An antibody Fv against 7,8-dihydroneopterin aldolase

The target was 7,8-dihydroneopterin aldolase from Bacteroidota: MQITIKLKKMRFYAYHGLLPQERITGNNFVVEIIFTADVARSLESDNVDDTINYAAVYNLVKAEMAKPSRLLEHVAGRIFSKIKASFPEITSLKVALAKLNPPVGGEVDASEVIITDNGHPQL

The starting Fv, numbered sequentially along each chain, was: VH: EVQLQESGPSLVKPSQTLSLTCSVTGDSISIYGWSWIRKFPGNKLEYMGYILRSGSTYYHPSLKSRISITRDTSKNQHYLQLSSVTTEDTATYYCANYWGDYWGEGTLVTVSA VL: DIVLTQSPATLSVTPGDSVSLSCRASQSIYMSLHWYQQKSHESPRLLIKYVDIRLSGIPSRFSGSGSGTDFTLSINSVETEDFGMYFCQQAFNYPYTFGGGTKLEIK

Structure prediction before any mutation:
């Protein structure tokens, strides 16, 4: 059984950025996670042990967002890797990490890094 | 503990189909995805493909027309078939679980006239 | 296909030396890089997954680092049982691919 789960628009205040002032004053970030899992029985059994605990996924994201990095790709990469390692049932994963109101010298609502594996390429 | 063992012919003639069995003990094969990897002379490894717990299969694009990975949960076995072999298919063949933490011992298959 | 280039091809050392093995990817694979060991007449053994997560039972002298395209396996104080082949493997995009390997041998 393949199921898809989304954790939509998880909001964090965090200190990632290339500019030193970003690592001091911080920014608002939004994380979105979409994953597909290869699960056997969750839709039939109503047993939490037969499915992915998405609260545990959230806590992994929270822990990684608390560790400052210069590059958003590095943060998104850590989130991606920790989720894949902690939940072997996940067969495809998308991590979207957005910095709101980025300091780019113009009016931009967000800059966003998206990491997606190809999980299940076309047969 | 989970143990994997490959079995099948050690010698196959060109144009024939190579058929290998992976026998699994210590756990049900239904709880894992399963992969086949081969090691060529010269230590080159190739990830041939896998079958997930859902039954979905994924094959290396260069093998897609010739490869089949299947399973039989009642026998606790999964299988590799590689059709139309040539001498370039000579390799040591390994079965493994999809995540790579359990491996079989490997079996050398030589393709020769 | 994502190409992994390992260097050096051979690394000759004395037990007790500390060494670093390199793996470079042809495109960013973020942190989706695994390290395998294969000793003579044995099957591959997964040492480290996702760059720096050591599997249970793997000695702490093995560690991994890197992200993006450049990755390193470090062995602090090589022991005699560590000699053999080391392969990196990417698990970011299918088809999954292996590097060409580094042979760690006794000097």
């Amino acid at each position: 059984m393949q199921i898809t789960i989304k954790l939509k628009k998880m909001r964090f205040y965090a200190y990632h950025g290339l500019l030193p002032q970003e690592r001091i004053t911080g920014n608002n970030f939004v994380v979105e996670i979409i994953f597909t899992a290869d699960v056997a029985r969750s839709l039939e059994s109503d047993n939490v042990d037969d499915t992915i605990n998405y609260a545990a996924v959230y806590n992994l994201v929270k822990a990684e967002m608390a560790k400052p990095s210069r590059l958003l790709e590095h943060v998104a990469g850590r989130i991606f890797s920790k989720i894949k390692a902690s939940f072997p049932e996940i067969t495809s994963l998308k991590v979207a990490l957005a910095k709101l109101n980025p300091p780019v010298g113009g009016e931009v609502d967000a800059s966003e890094v998206i990491i997606t594996d190809n999980g299940h390429p076309q047969l | 503990e989970v143990q994997l063992q490959e079995s099948g012919p050690s010698l196959v003639k060109p144009s024939q189909t190579l058929s290998l069995t992976c026998s699994v003990t210590g756990d049900s094969i239904s709880i894992y995805g399963w992969s086949w990897i081969r090691k060529f002379p010269g230590n080159k490894l190739e990830y041939m493909g896998y079958i997930l717990r859902s039954g979905s299969t994924y094959y290396h694009p260069s093998l897609k027309s010739r490869i089949s990975i299947t399973r039989d949960t009642s026998k606790n076995q999964h299988y590799l078939q590689l059709s139309s072999v040539t001498t370039e298919d000579t390799a040591t063949y390994y079965c493994a679980n999809y995540w790579g933490d359990y491996w079989g011992e490997g079996t050398l298959v030589t393709v020769s006239a | 296909d994502i190409v992994l280039t390992q260097s050096p091809a051979t690394l000759s050392v004395t037990p007790g030396d500390s060494v670093s093995l390199s793996c470079r990817a042809s495109q960013s694979i973020y942190m989706s890089l695994h390290w395998y060991q294969q000793k003579s007449h044995e099957s591959p053994r997964l040492l480290i997954k996702y760059v720096d997560i050591r599997l249970s039972g793997i000695p702490s002298r093995f560690s991994g680092s890197g992200s993006g395209t450049d990755f390193t396996l470090s062995i602090n104080s090589v022991e005699t049982e560590d000699f053999g082949m080391y392969f990196c493997q990417q698990a970011f995009n299918y088809p999954y691919t292996f590097g060409g390997g580094t042979k760690l041998e006794i000097k």

All structures and binding outcomes here were computed by a predictive model, and none was measured in an assay.

Round 1 combined heavy S54T with light S32K. The backbone of heavy Ser54 had hydrogen-bonded to target Asp38, while light Ser32 grazed target Phe80 and Ser81. The variant was predicted to bind far worse. It could not be placed reliably on the target, perhaps because a long, charged lysine crowded the space a serine had occupied.

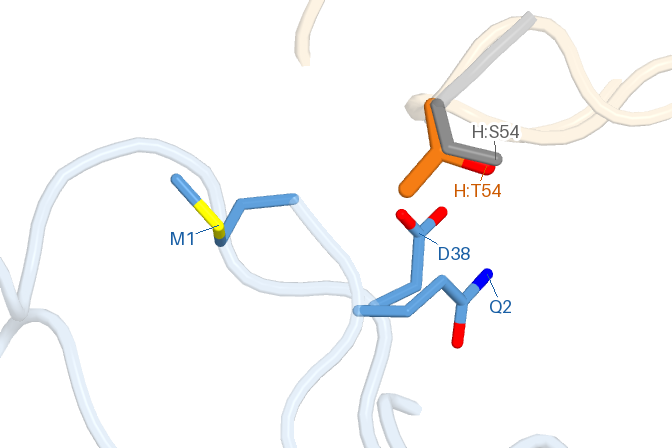
Heavy S54T near target Met1, Gln2 and Asp38, with the old side chain gray, the new one orange and target residues blue. Only one of the repeated predictions is pictured each time, with dashes for its possible hydrogen bonds; a bond that most other predictions lack is treated as absent in the text.

Round 2 returned to the starting design with light S32T and F92V. Light Phe92, in CDR-L3, had rested against target Phe80 and Ile115, with Ser32 nearby. The model indicated a much weaker interface and gave no dependable arrangement. Valine may have been too short to cover that hydrophobic pair.

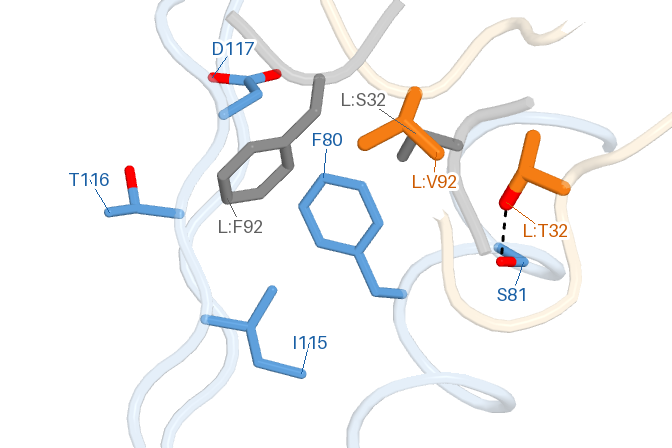
Light F92V and S32T beside target Phe80, Ser81 and Ile115.

Round 3 introduced heavy G33I and W99Q with light M31F and Y94T. Heavy Gly33 had no steady contact, and Trp99 touched and hydrogen-bonded to target Pro88. Light Met31 met target Ser81, while light Tyr94 touched target Pro121 and made a backbone hydrogen bond to Asn118. The changes seemed to help predicted binding greatly, and this became the best design so far.

Light Phe31 now lay across target His74, Gly77, Arg78 and Ser81, and light Thr94 added a hydrogen bond to target Asn118. Heavy Gln99 stayed against target Pro88, and heavy Ile33 brushed it. A flat ring plausibly suited the helix surface left open by glycine, though no mutation could be credited alone.

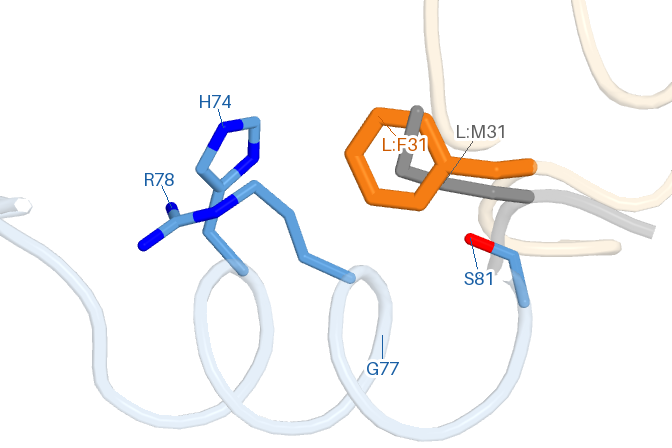
Light M31F with target His74, Gly77, Arg78 and Ser81.

Round 4 added heavy Y58H and light Y30E, F92K and T94K to that design. Heavy Tyr58 had no steady partner. Light Tyr30 covered target Gly77 and Ile115, light Phe92 covered target Phe80, Ile115 and Asp117, and light Thr94 bonded to target Asn118. The mutations greatly impaired predicted binding, leaving the complex uncertain. Burying charges against largely nonpolar surface was a likely cost.

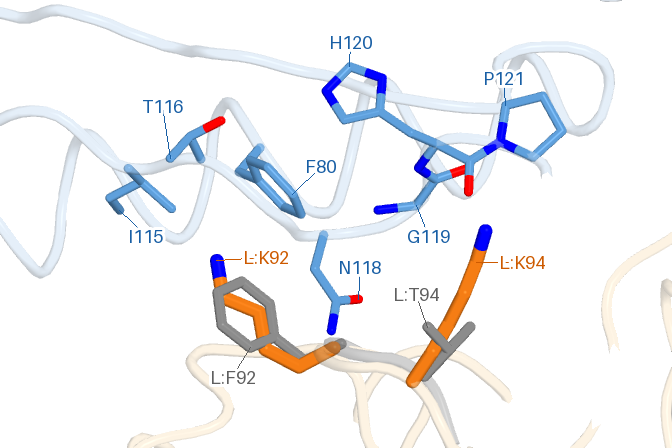
Light F92K and T94K near target Phe80, Ile115 and Asn118.

Round 5 tried heavy L52F and Y98T with light Y50M and T94S. Heavy Leu52 had touched target Asp38 and Thr91, and heavy Tyr98 skimmed target Pro88. Light Tyr50 lay along target Ser81, Lys84 and Ala85, and light Thr94 held target Asn118. This variant was expected to bind far worse. No trustworthy placement emerged, so the cause remained unclear.

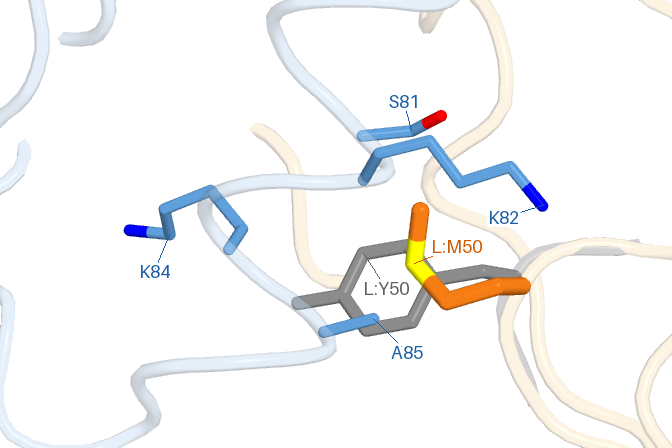
Light Y50M beside target Ser81, Lys82, Lys84 and Ala85.

Round 6 made heavy R53W and S56T with light F31M and Y50K. Heavy Arg53 had gripped target Asp38 through a salt bridge and hydrogen bonds, and heavy Ser56 grazed target Leu123. Light Phe31 and Tyr50 both rested on the target helix bearing Ser81. The model predicted a severely weakened interface and could not settle on a geometry. Losing the charge pair and two aromatic contacts together may have been responsible.

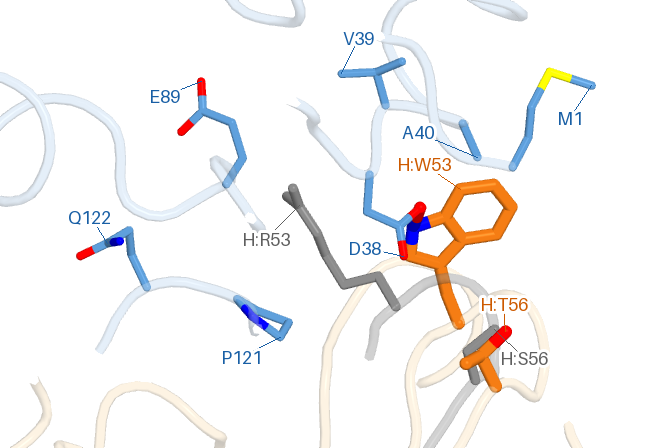
Heavy R53W and S56T with target residues including Asp38, Glu89 and Pro121.

Round 7 brought heavy S54F, T57A and Y59N with light T94I. Heavy Ser54 had bonded to target Asp38 and light Thr94 to target Asn118, while the other two had no steady contacts. The changes seemed to hurt predicted binding badly. Heavy Phe54 reached target Met1 and Ala40 but lost the Asp38 bond. Light Ile94 touched target His120 and Pro121 but kept only its backbone bond to Asn118. The added nonpolar contact apparently did not repay the lost hydrogen bonds.

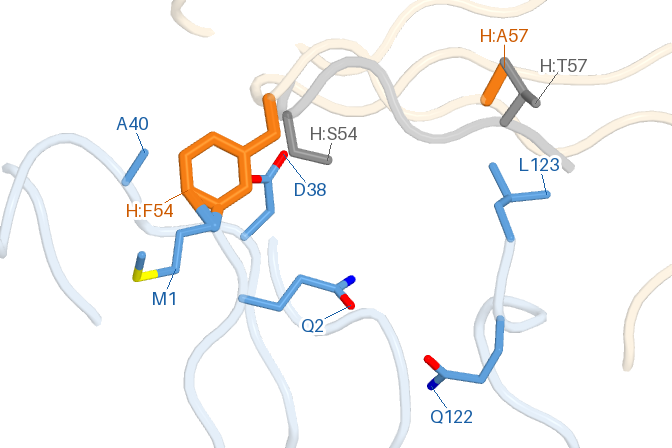
Heavy S54F and T57A near target Met1, Asp38, Ala40 and Leu123.

Round 8, still built on the round 3 design, paired heavy S30L with Y98R. Ser30 had no steady contact, and Tyr98 only skimmed target Pro88. The pair improved predicted binding and was carried forward. Heavy Leu30 formed no lasting contact, but Arg98 hydrogen-bonded to the backbone of target Pro88 and Ile90. Arginine's reach and multiple donors likely suited the carbonyls of this loop, although its effect was not tested separately.

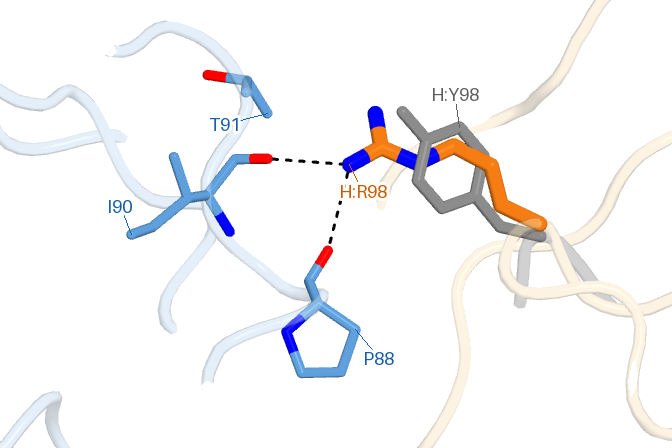
Heavy Y98R with target Pro88, Ile90 and Thr91.

Round 9 combined heavy Y50V and light Y50S. The heavy tyrosine had leaned on target His120, and the light one on target Ser81, Lys84 and Ala85. The variant was computed to bind far worse than the best design so far. The Fv shifted, with heavy Val50 meeting target Leu123, light Ser50 scarcely reaching the helix, and heavy Leu52 leaving target Thr91 and His120. The two rings may have braced the original orientation.

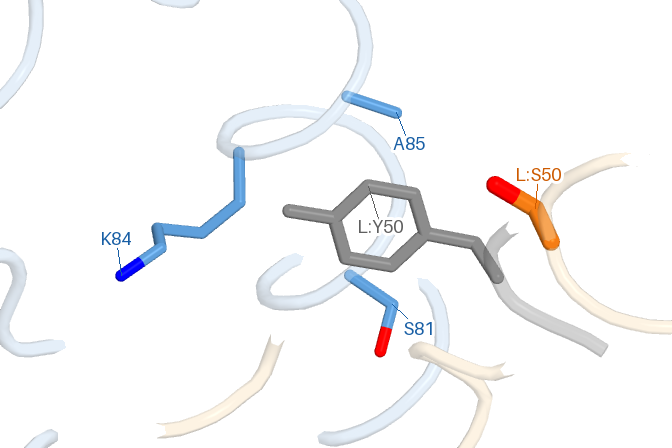
Light Y50S beside target Ser81, Lys84 and Ala85.

Round 10 tested light Y30P and N93G. Tyr30 had covered target Gly77 and Ile115, and Asn93 touched target Asn118 and hydrogen-bonded to its backbone. According to the model, the interface weakened sharply, with no reliable structure for the complex. Besides removing those side chains, proline and glycine may have altered the shapes of CDR-L1 and CDR-L3.

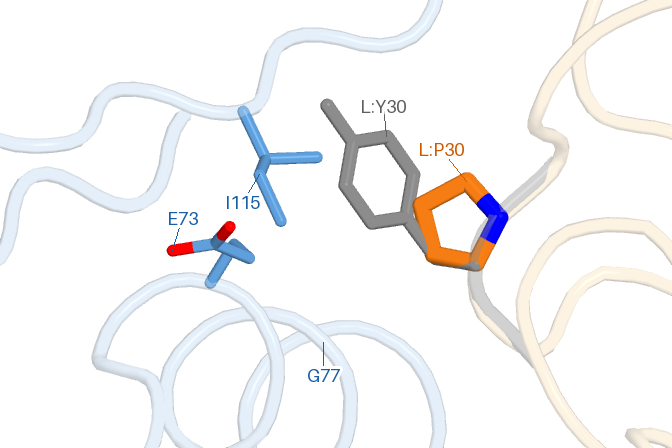
Light Y30P near target Glu73, Gly77 and Ile115.

Round 11 introduced heavy I33V and R53L with light K49R and Y50I. Heavy Ile33 had brushed target Asp38, Pro88 and Glu89, and heavy Arg53 held the Asp38 salt bridge. Light framework Lys49 grazed target Ala85, beside light Tyr50 on the helix. The changes seemed to hurt predicted binding, though less than in round 10. Heavy Val33 settled against target Pro88, and light Arg49 still grazed Ala85. Heavy Leu53 could not form the salt bridge, and light Ile50 touched target Lys82 and Ala85 while leaving Ser81 and Lys84. These losses probably outweighed the gains.

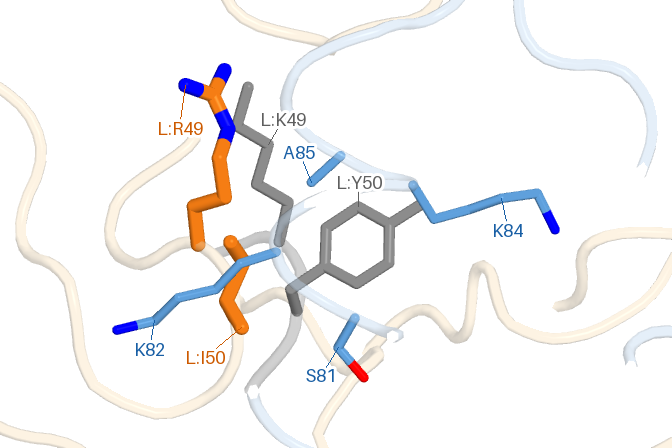
Light Y50I and K49R with target Ser81, Lys82, Lys84 and Ala85.

Round 12 added heavy I31S and G55E to the round 8 design. Neither original residue had steadily touched the target. The mutations improved predicted binding, giving a new best design so far. The new residues made no steady contact either, so direct interactions did not explain the gain. Neighbouring heavy Ser56 now lay against target His120, suggesting a small adjustment of CDR-H2.

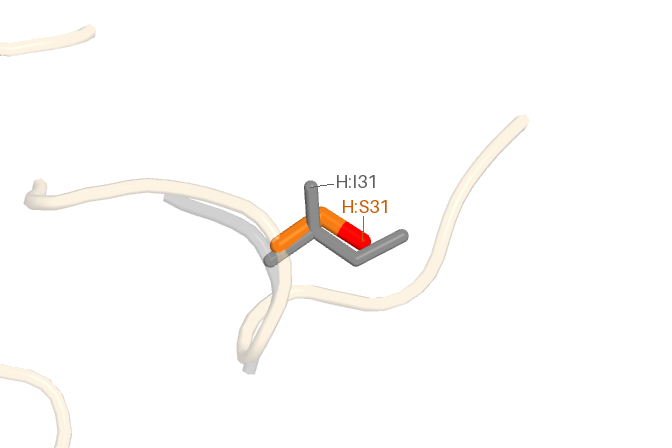
Heavy I31S, with no target residue close enough to be drawn.

Round 13 tried heavy L52R and S56T on this design. Leu52 had nestled among target Gln2, Asp38, Thr91 and His120, and Ser56 hydrogen-bonded to His120. The variant was predicted to bind far worse. Heavy Arg52 made only glancing contacts, Thr56 had no steady partner, heavy Tyr50 lost target His120, and the heavy Arg53 salt bridge broke. A poor fit within CDR-H2 had apparently disturbed neighbouring contacts.

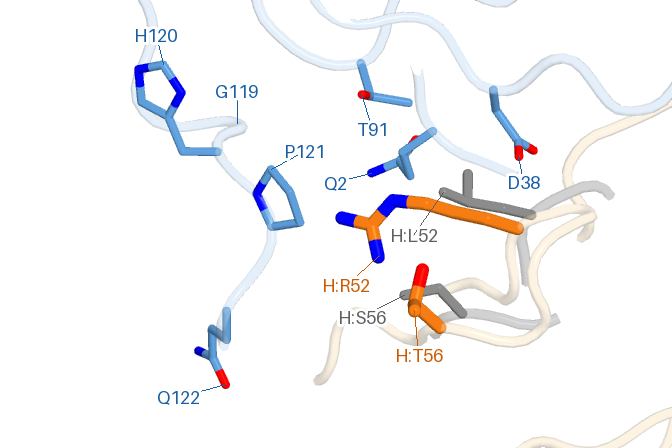
Heavy L52R and S56T near target Gln2, Asp38, Thr91 and His120.

Round 14 paired heavy L52I with R98P. Leu52 had occupied the same niche, while Arg98 bonded to the backbone of target Ile90, close to the like charge of Lys84. The model again predicted a much weaker interface. Heavy Ile52 only skimmed the target, Pro98 lost steady contact, and the heavy Arg53 salt bridge disappeared. Proline could not donate a hydrogen bond, and leucine's shape may have mattered as much as its hydrophobicity.

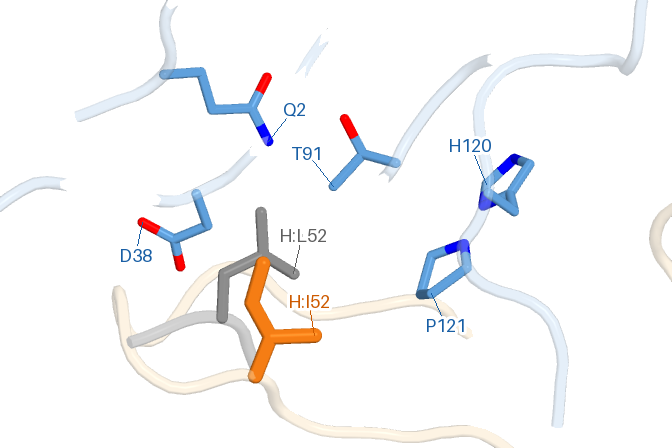
Heavy L52I with target Gln2, Asp38, Thr91, His120 and Pro121.

The best design overall came from round 12, with a confidently modelled interface and far better predicted binding than the start. It carried heavy S30L, I31S, G33I, G55E, Y98R and W99Q, and light M31F and Y94T: VH: EVQLQESGPSLVKPSQTLSLTCSVTGDSILSYIWSWIRKFPGNKLEYMGYILRSESTYYHPSLKSRISITRDTSKNQHYLQLSSVTTEDTATYYCANRQGDYWGEGTLVTVSA VL: DIVLTQSPATLSVTPGDSVSLSCRASQSIYFSLHWYQQKSHESPRLLIKYVDIRLSGIPSRFSGSGSGTDFTLSINSVETEDFGMYFCQQAFNTPYTFGGGTKLEIK

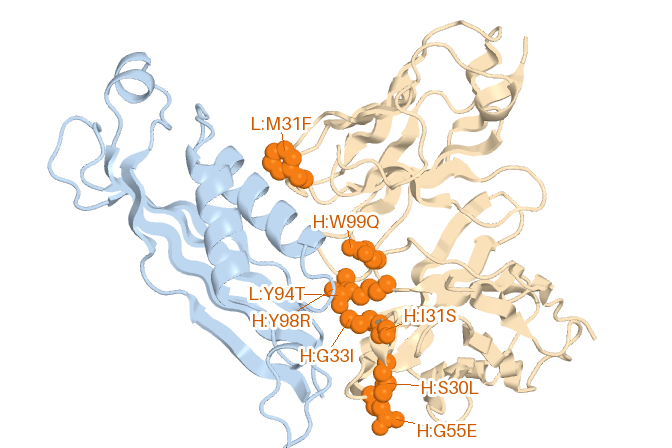
The final complex, with the target pale blue, the binder pale orange and side chains differing from the start as orange spheres.

The predictions favored aromatic residues at light 30, 31, 50 and 92, covering the target helix from His74 to Ala85 and the strand at Ile115. Target Asn118 was best served by hydrogen bonds from light Asn93 and Thr94. On the heavy chain, they favored Arg53 and Ser54 at target Asp38, Leu52 between target Thr91 and His120, and Tyr50 and Ser56 against His120. Long polar donors, heavy Arg98 and Gln99, suited the target backbone from Ala85 to Ile90.

The predictions disfavored shrinking those aromatic residues or replacing them with charges, giving up the Asp38 salt bridge, enlarging light Ser32, and swapping heavy Leu52 even for isoleucine. Because every round changed several residues, these preferences remained inferences from combinations.